Engineer: The target is the head-tail adaptor protein from Paracoccus.

Target sequence: MSEDHLRSGRRRDTVVFQSPVESRDRDGKLVQGWEDQFTVSAHVKPLRGSEAVMQARVSARAPAILSVRLSAQTLRIMADWRAVVEGRIFDLKELPRRTNRPRFLEMLVEAGG

Starting binder sequence: SEEEDIEEFKEMKREFKKLLKKLAEKVKSSSNPSEPVLQLFERLRHALEIVLGVDELDAEDIEEIREFFHSMFRKLAKLLNQ

A model of the two together, with the target as the first chain:
Amino acid sequence: MSEDHLRSGRRRDTVVFQSPVESRDRDGKLVQGWEDQFTVSAHVKPLRGSEAVMQARVSARAPAILSVRLSAQTLRIMADWRAVVEGRIFDLKELPRRTNRPRFLEMLVEAGG
Amino acid sequence: SEEEDIEEFKEMKREFKKLLKKLAEKVKSSSNPSEPVLQLFERLRHALEIVLGVDELDAEDIEEIREFFHSMFRKLAKLLNQ
């Protein structure tokens, strides 16, 4: 891999990872919510489906690969967490896994909307 | 030094592999482990698999990961004693 690849446009986003929590609304009804766990720099690579798939699908079909640095924080991520990037919500579809880059983890996520 | 960090990281990996193997035996011998036990065990197994594939980390990262594993091992041990 050349340095030109690194210079040519690797964009970094700020990502907030959230864990699920339960709470009660004003009527005492149990509702599902989300708690911020940590914020890290990440790379989001959209995986575009075919145009036909996008036309036939609700927005839950917007997959992406989310890459984060391996750390004590990112090792805490669980499969039922979600990630928020500039207000867009991504559900995790797998636990983070190693890549061929030694200090990074990747995970498949899907965005709604 | 780099050499000390590499050796420390290798020893940490060996320690956590041994602990996970011991806890795996306890989970397997349990006659109906709870869902929280199974989930935490799988989380630890997956996290250790990730770390085992990493050759080098600096001292700060090693210490943070050590604290992560110690915290999770303590939590699992506590759940197994309930």

Analyst: All structures and binding effects here are computed predictions, not experimental findings.

Engineer: The first trial is E8→F, in the binder's first helix, where the glutamate has no lasting target contact. What happens?

Analyst: The modelled interface is essentially unchanged, so the starting binder remains the working design. The phenylalanine makes no contact either. Elsewhere, binder D58 forms a salt bridge with target R103, without evident benefit.

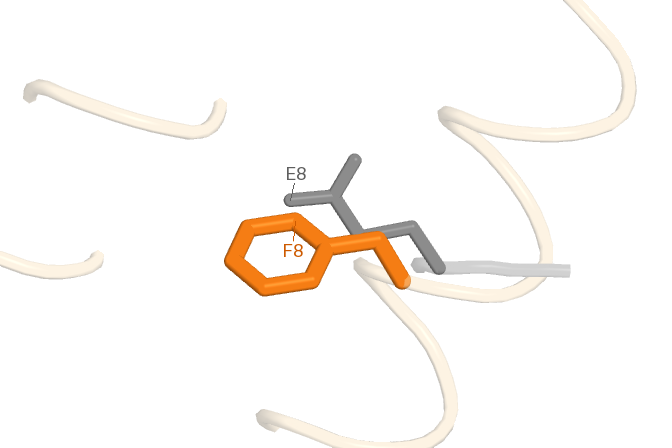
E8→F, with no target residue close enough to draw; close-ups show old side chains in gray, new ones in orange and target residues in blue. Here and below, any dashes link polar atoms that lie close in one sampled model; the text follows the consensus of the predictions, so the two can differ.

Engineer: What about R43→F + E67→K? Binder R43, in helix 2, lies against target R76 and M78 and hydrogen-bonds to the R76 backbone. E67, in helix 3, is off the interface.

Analyst: The modelled interface improves, and both substitutions enter the working design. F43 gives up the hydrogen bond but packs against target R76, M78 and L95, while K67 makes no contact. An aromatic ring plausibly suits this largely nonpolar patch, though neither substitution is tested alone.

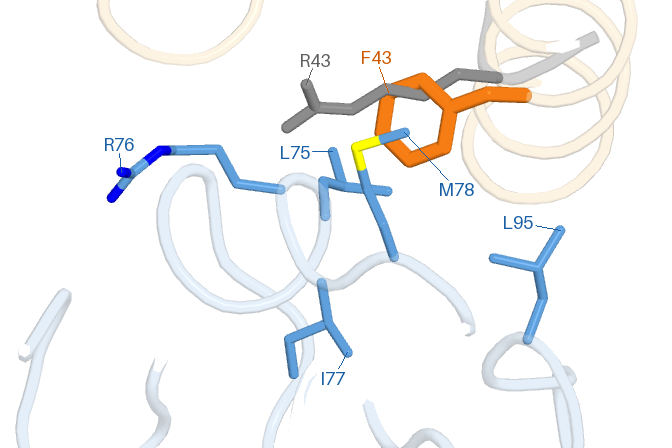
R43→F with target L75, R76, I77, M78 and L95.

Engineer: And F43→W + H46→L + F68→Y? Besides the F43 contacts, binder H46 touches target L95 and hydrogen-bonds to the P96 backbone, while binder F68 rests on target L75 and R76.

Analyst: The modelled interface deteriorates sharply, leaving no reliable pose, and the set is dropped. Leucine cannot form that hydrogen bond, and the larger aromatics may crowd their sites, but these effects cannot be separated.

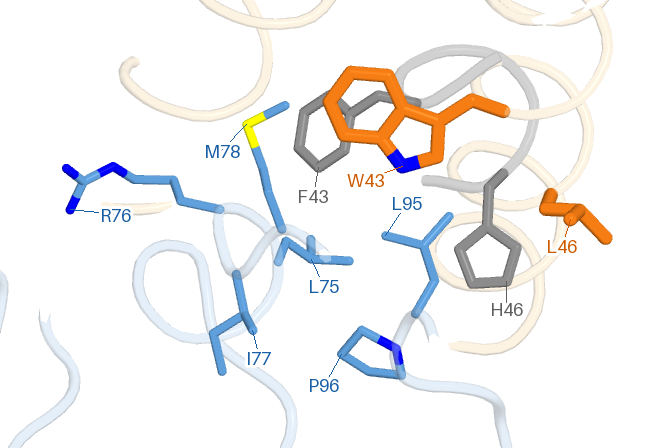
F43→W + H46→L with target L75, R76, I77, M78, L95 and P96.

Engineer: How does L19→Q + M72→L fare? These binder residues, in helices 1 and 3, have no steady hold on the target.

Analyst: Again the modelled interface deteriorates severely, with no dependable placement, so neither is kept. Target contacts don't explain this; the binder's own packing may be disturbed.

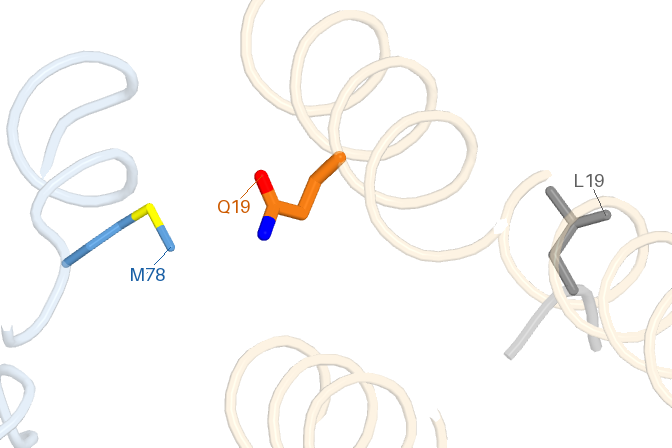
L19→Q laid onto the earlier design's pose, with target M78.

Engineer: Take E15→A + L40→Y + H46→N. Of these binder residues, only H46 engages the target, at L95 and P96.

Analyst: This trial improves the modelled interface, and all three are carried forward. Y40, in helix 2, reaches target M78. N46 preserves the L95 packing and the hydrogen bond to the P96 backbone, while A15 touches nothing on the target. A tyrosine ring against methionine is a plausible gain, but the credit belongs to the set.

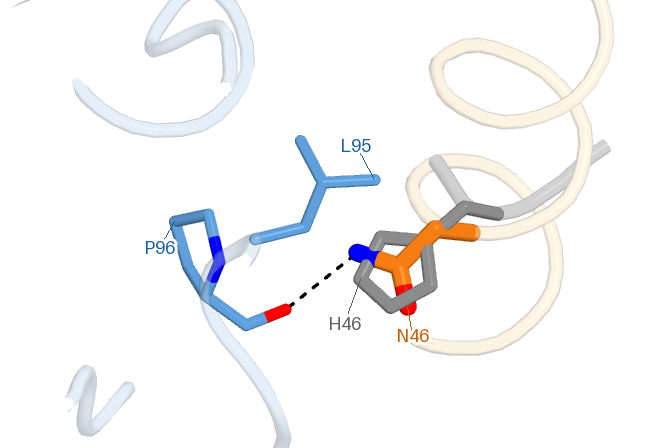
H46→N with target L95 and P96.

Engineer: What does I50→L do? This helix 2 isoleucine nestles against target L70, L75, R98 and L105.

Analyst: The modelled interface deteriorates, so isoleucine stays. Leucine loses target L70 and picks up P96 and R97, retaining the rest. The two side chains are the same size, which suggests that shape matters here.

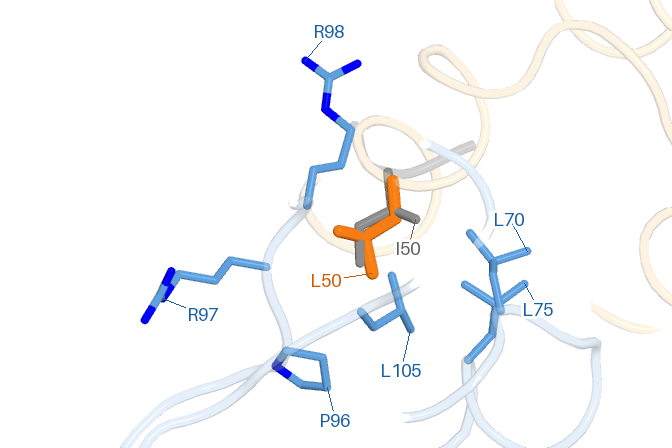
I50→L with target L70, L75, P96, R97, R98 and L105.

Engineer: And L20→F + R66→K, in binder helices 1 and 3, both without steady target contact?

Analyst: The modelled interface holds level, and the working design stands. Neither new side chain engages the target, which probably explains the indifference.

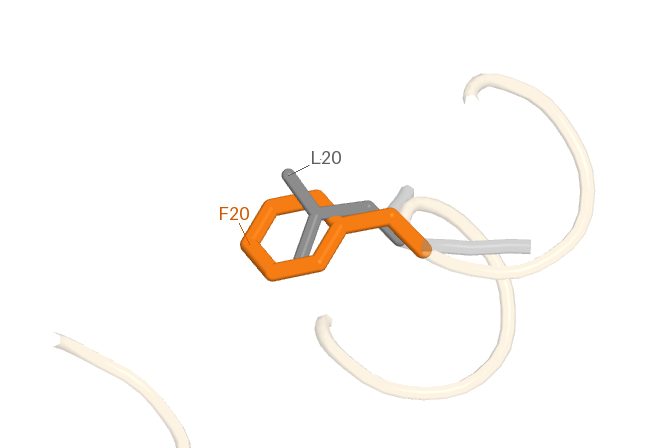
L20→F, with no target residue within drawing range.

Engineer: Consider A47→V + E49→R + V51→A, all in binder helix 2. A47 grazes target L75, E49 grazes target R98, and V51 packs against target L75.

Analyst: There is a large deterioration in the modelled interface, and none is retained. V47 still only brushes L75, while R49 and A51 lose contact. Shortening V51 probably removes useful packing, and arginine may be repelled by target R98, but no cause is isolated.

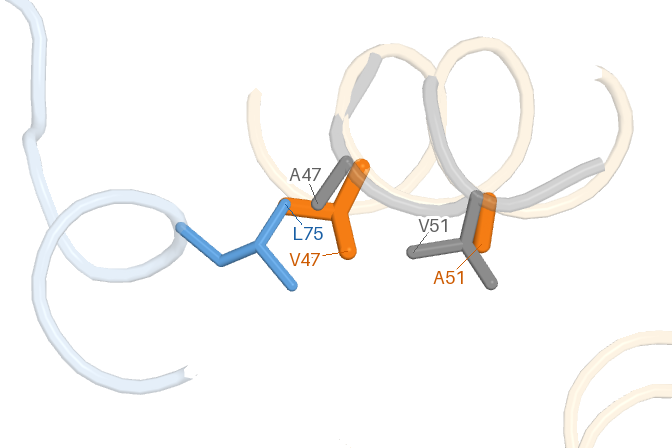
A47→V + V51→A with target L75.

Engineer: What about E49→W + I50→M + E56→Q? Binder E49 skims target R98, I50 sits in its leucine-rich patch, and the backbone of loop residue E56 hydrogen-bonds to target R103.

Analyst: The modelled interface comes out about even, so nothing is adopted. W49 packs against target R98 and forms a backbone hydrogen bond with it. M50 trades target L70 and L75 for P96 and R97, and Q56 only grazes R103. Binder V51 and V54 gain contact with target L70 and R103, respectively. Gains and losses may cancel.

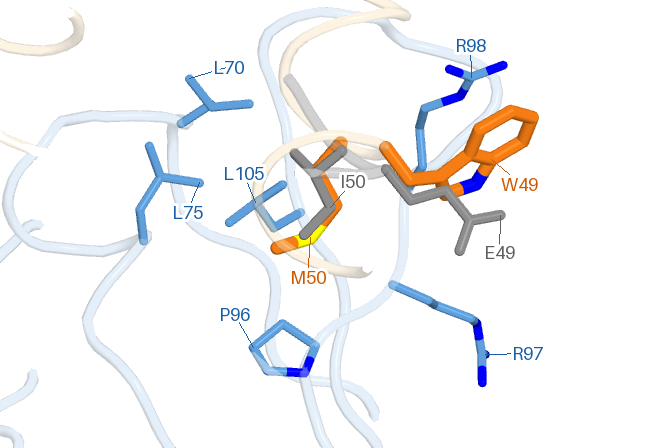
E49→W + I50→M with target L70, L75, P96, R97, R98 and L105.

Engineer: Next is F43→M + I50→T + I65→L. Binder F43 now covers target L75, R76, I77 and M78, I50 has its usual partners, and I65, in helix 3, touches target L75.

Analyst: The modelled interface deteriorates greatly, and the set is discarded. M43 keeps only target R76 and M78, T50 loses L105, and L65 moves from L75 to A72. Binder A47 gains packing on target L75, and binder E64 and L68's predecessor F68 on target A72, but this apparently cannot offset the thinner nonpolar contact at the substituted positions.

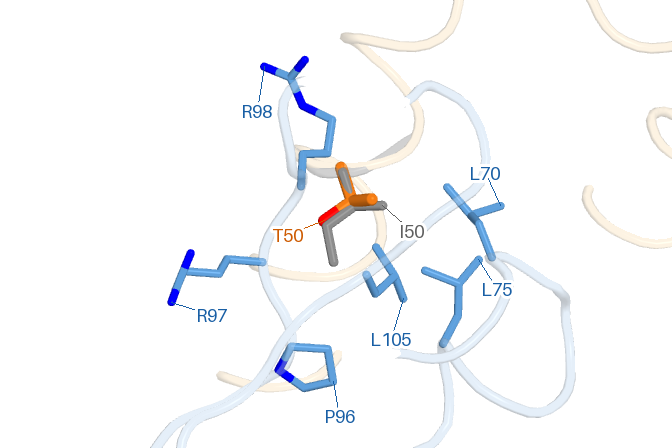
I50→T with target L70, L75, P96, R97, R98 and L105.

Engineer: What happens with L19→Q alone, given that this binder leucine is off the interface?

Analyst: No real change appears in the modelled interface, and L19 stays. Glutamine makes no contact either. That points to M72→L, or the pairing, in the earlier collapse, although the working design has changed since then.

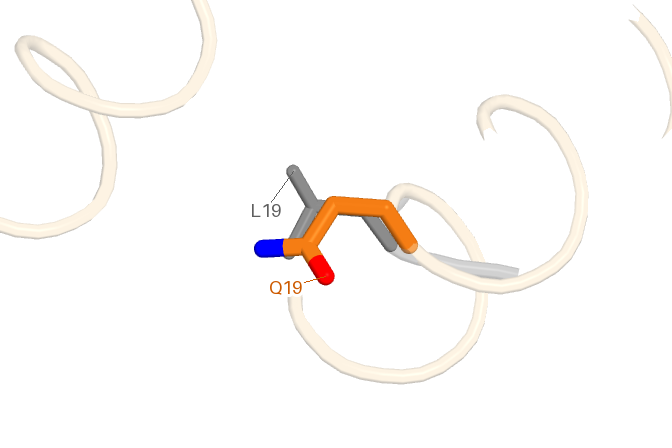
L19→Q, with no target residue near enough to show.

Engineer: How about F43→W + I50→P + G53→A? Binder F43 and I50 occupy their nonpolar patches, and G53, also in helix 2, brushes target R98.

Analyst: The modelled interface deteriorates so far that no credible pose remains, and all three are dropped. Proline probably disrupts the helix. Tryptophan at 43 has now appeared in two collapses, though never alone.

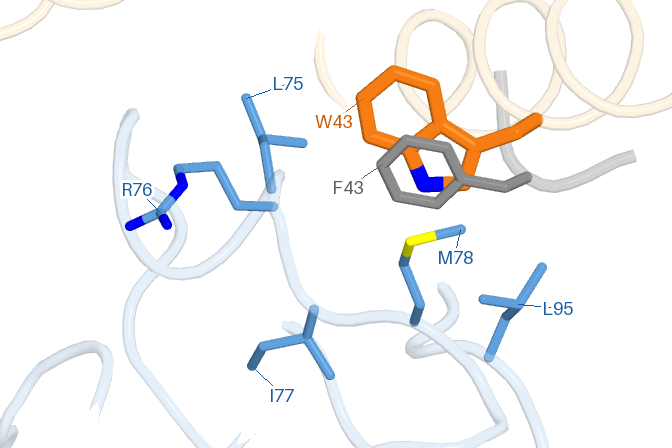
F43→W with target L75, R76, I77, M78 and L95.

Engineer: And I50→D + E64→A? Binder I50 contacts target L70, L75, R98 and L105, while E64, in helix 3, just reaches target A72.

Analyst: A steep deterioration leaves the modelled interface without a trustworthy pose, so the working design stands. Burying a charge among leucines is the likelier cause, even with target R98 nearby, though E64→A may contribute.

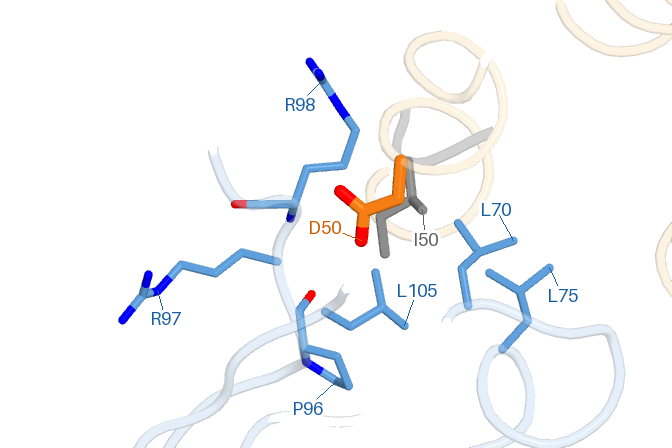
I50→D laid onto the earlier design's pose, with target L70, L75, P96, R97, R98 and L105.

Engineer: What does D55→E do, at a binder loop position with no stable target contact?

Analyst: It leaves the modelled interface much as it was and is not kept. Glutamate carries the same charge and also makes no contact, so presumably little changes.

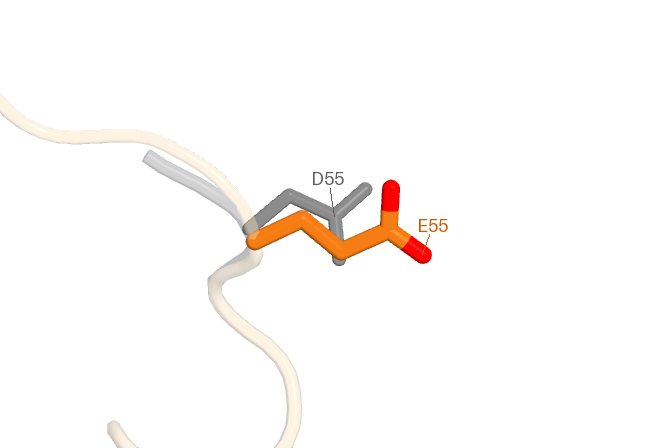
D55→E, with no target residue close enough to draw.

Engineer: Take F68→L. This helix 3 phenylalanine of the binder leans on target L75 and R76.

Analyst: Here the modelled interface improves, and L68 joins the working design. It keeps both contacts and adds target A72. As a lone substitution it earns the credit, probably because a smaller nonpolar side chain settles more closely against the target.

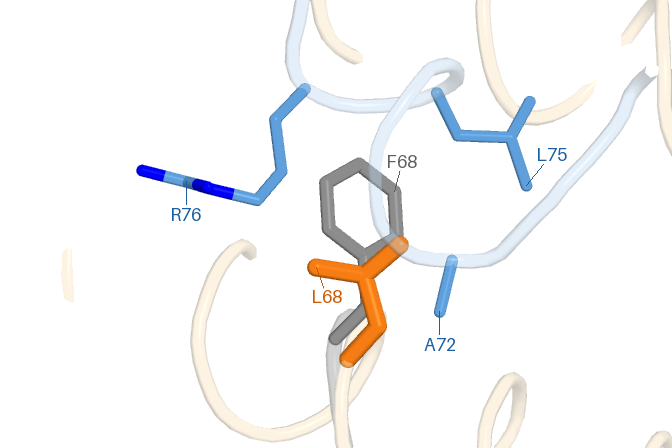
F68→L with target A72, L75 and R76.

Engineer: What about Y40→F + A47→V + E49→L? Binder Y40 packs against target M78, while A47 and E49 lightly touch target L75 and R98, respectively.

Analyst: The modelled interface deteriorates markedly, and the set is rejected. F40 only skims M78, L49 loses R98, and binder F43 loses target I77. V47 now packs on L75, binder G53 gains a backbone hydrogen bond with target R98, and binder I65 reaches target A72. Valine may wedge the helix out of place, but both trials containing it also replace E49, so the cause remains uncertain.

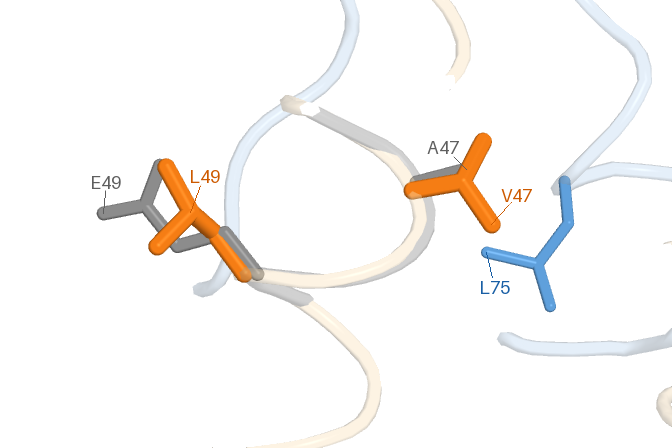
A47→V + E49→L with target L75.

Engineer: Which design is best overall?

Analyst: The one carrying E15→A + L40→Y + R43→F + H46→N + E67→K + F68→L. Its modelled interface is greatly improved over the start and is predicted with confidence.

Final binder sequence: SEEEDIEEFKEMKRAFKKLLKKLAEKVKSSSNPSEPVLQYFEFLRNALEIVLGVDELDAEDIEEIRKLFHSMFRKLAKLLNQ

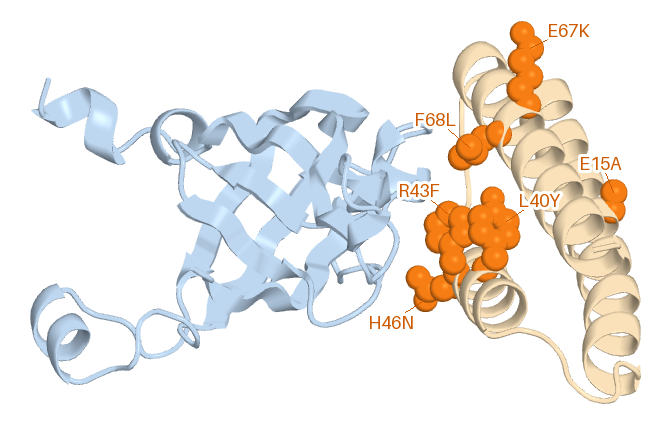
The whole final complex, with the target pale blue, the binder pale orange and side chains that differ from the start as orange spheres.

Engineer: So what does this target want from a binder?

Analyst: The predictions favor closely fitted nonpolar packing around target L75, supplied by binder F43, I50, V51, I65 and L68. Single substitutions support isoleucine over leucine at 50 and leucine over phenylalanine at 68. Grouped ones suggest aromatics at 40 and 43 against target M78, and a hydrogen-bond donor such as asparagine at 46 for the target's P96 backbone. Target R103 meets binder L57 and forms a salt bridge with binder D61, though neither position is varied.

The predictions disfavor sets that put a polar residue or proline at binder position 50, tryptophan at 43, valine at 47 or alanine at 51. They also counsel caution with binder M72, even though it makes no steady contact with the target.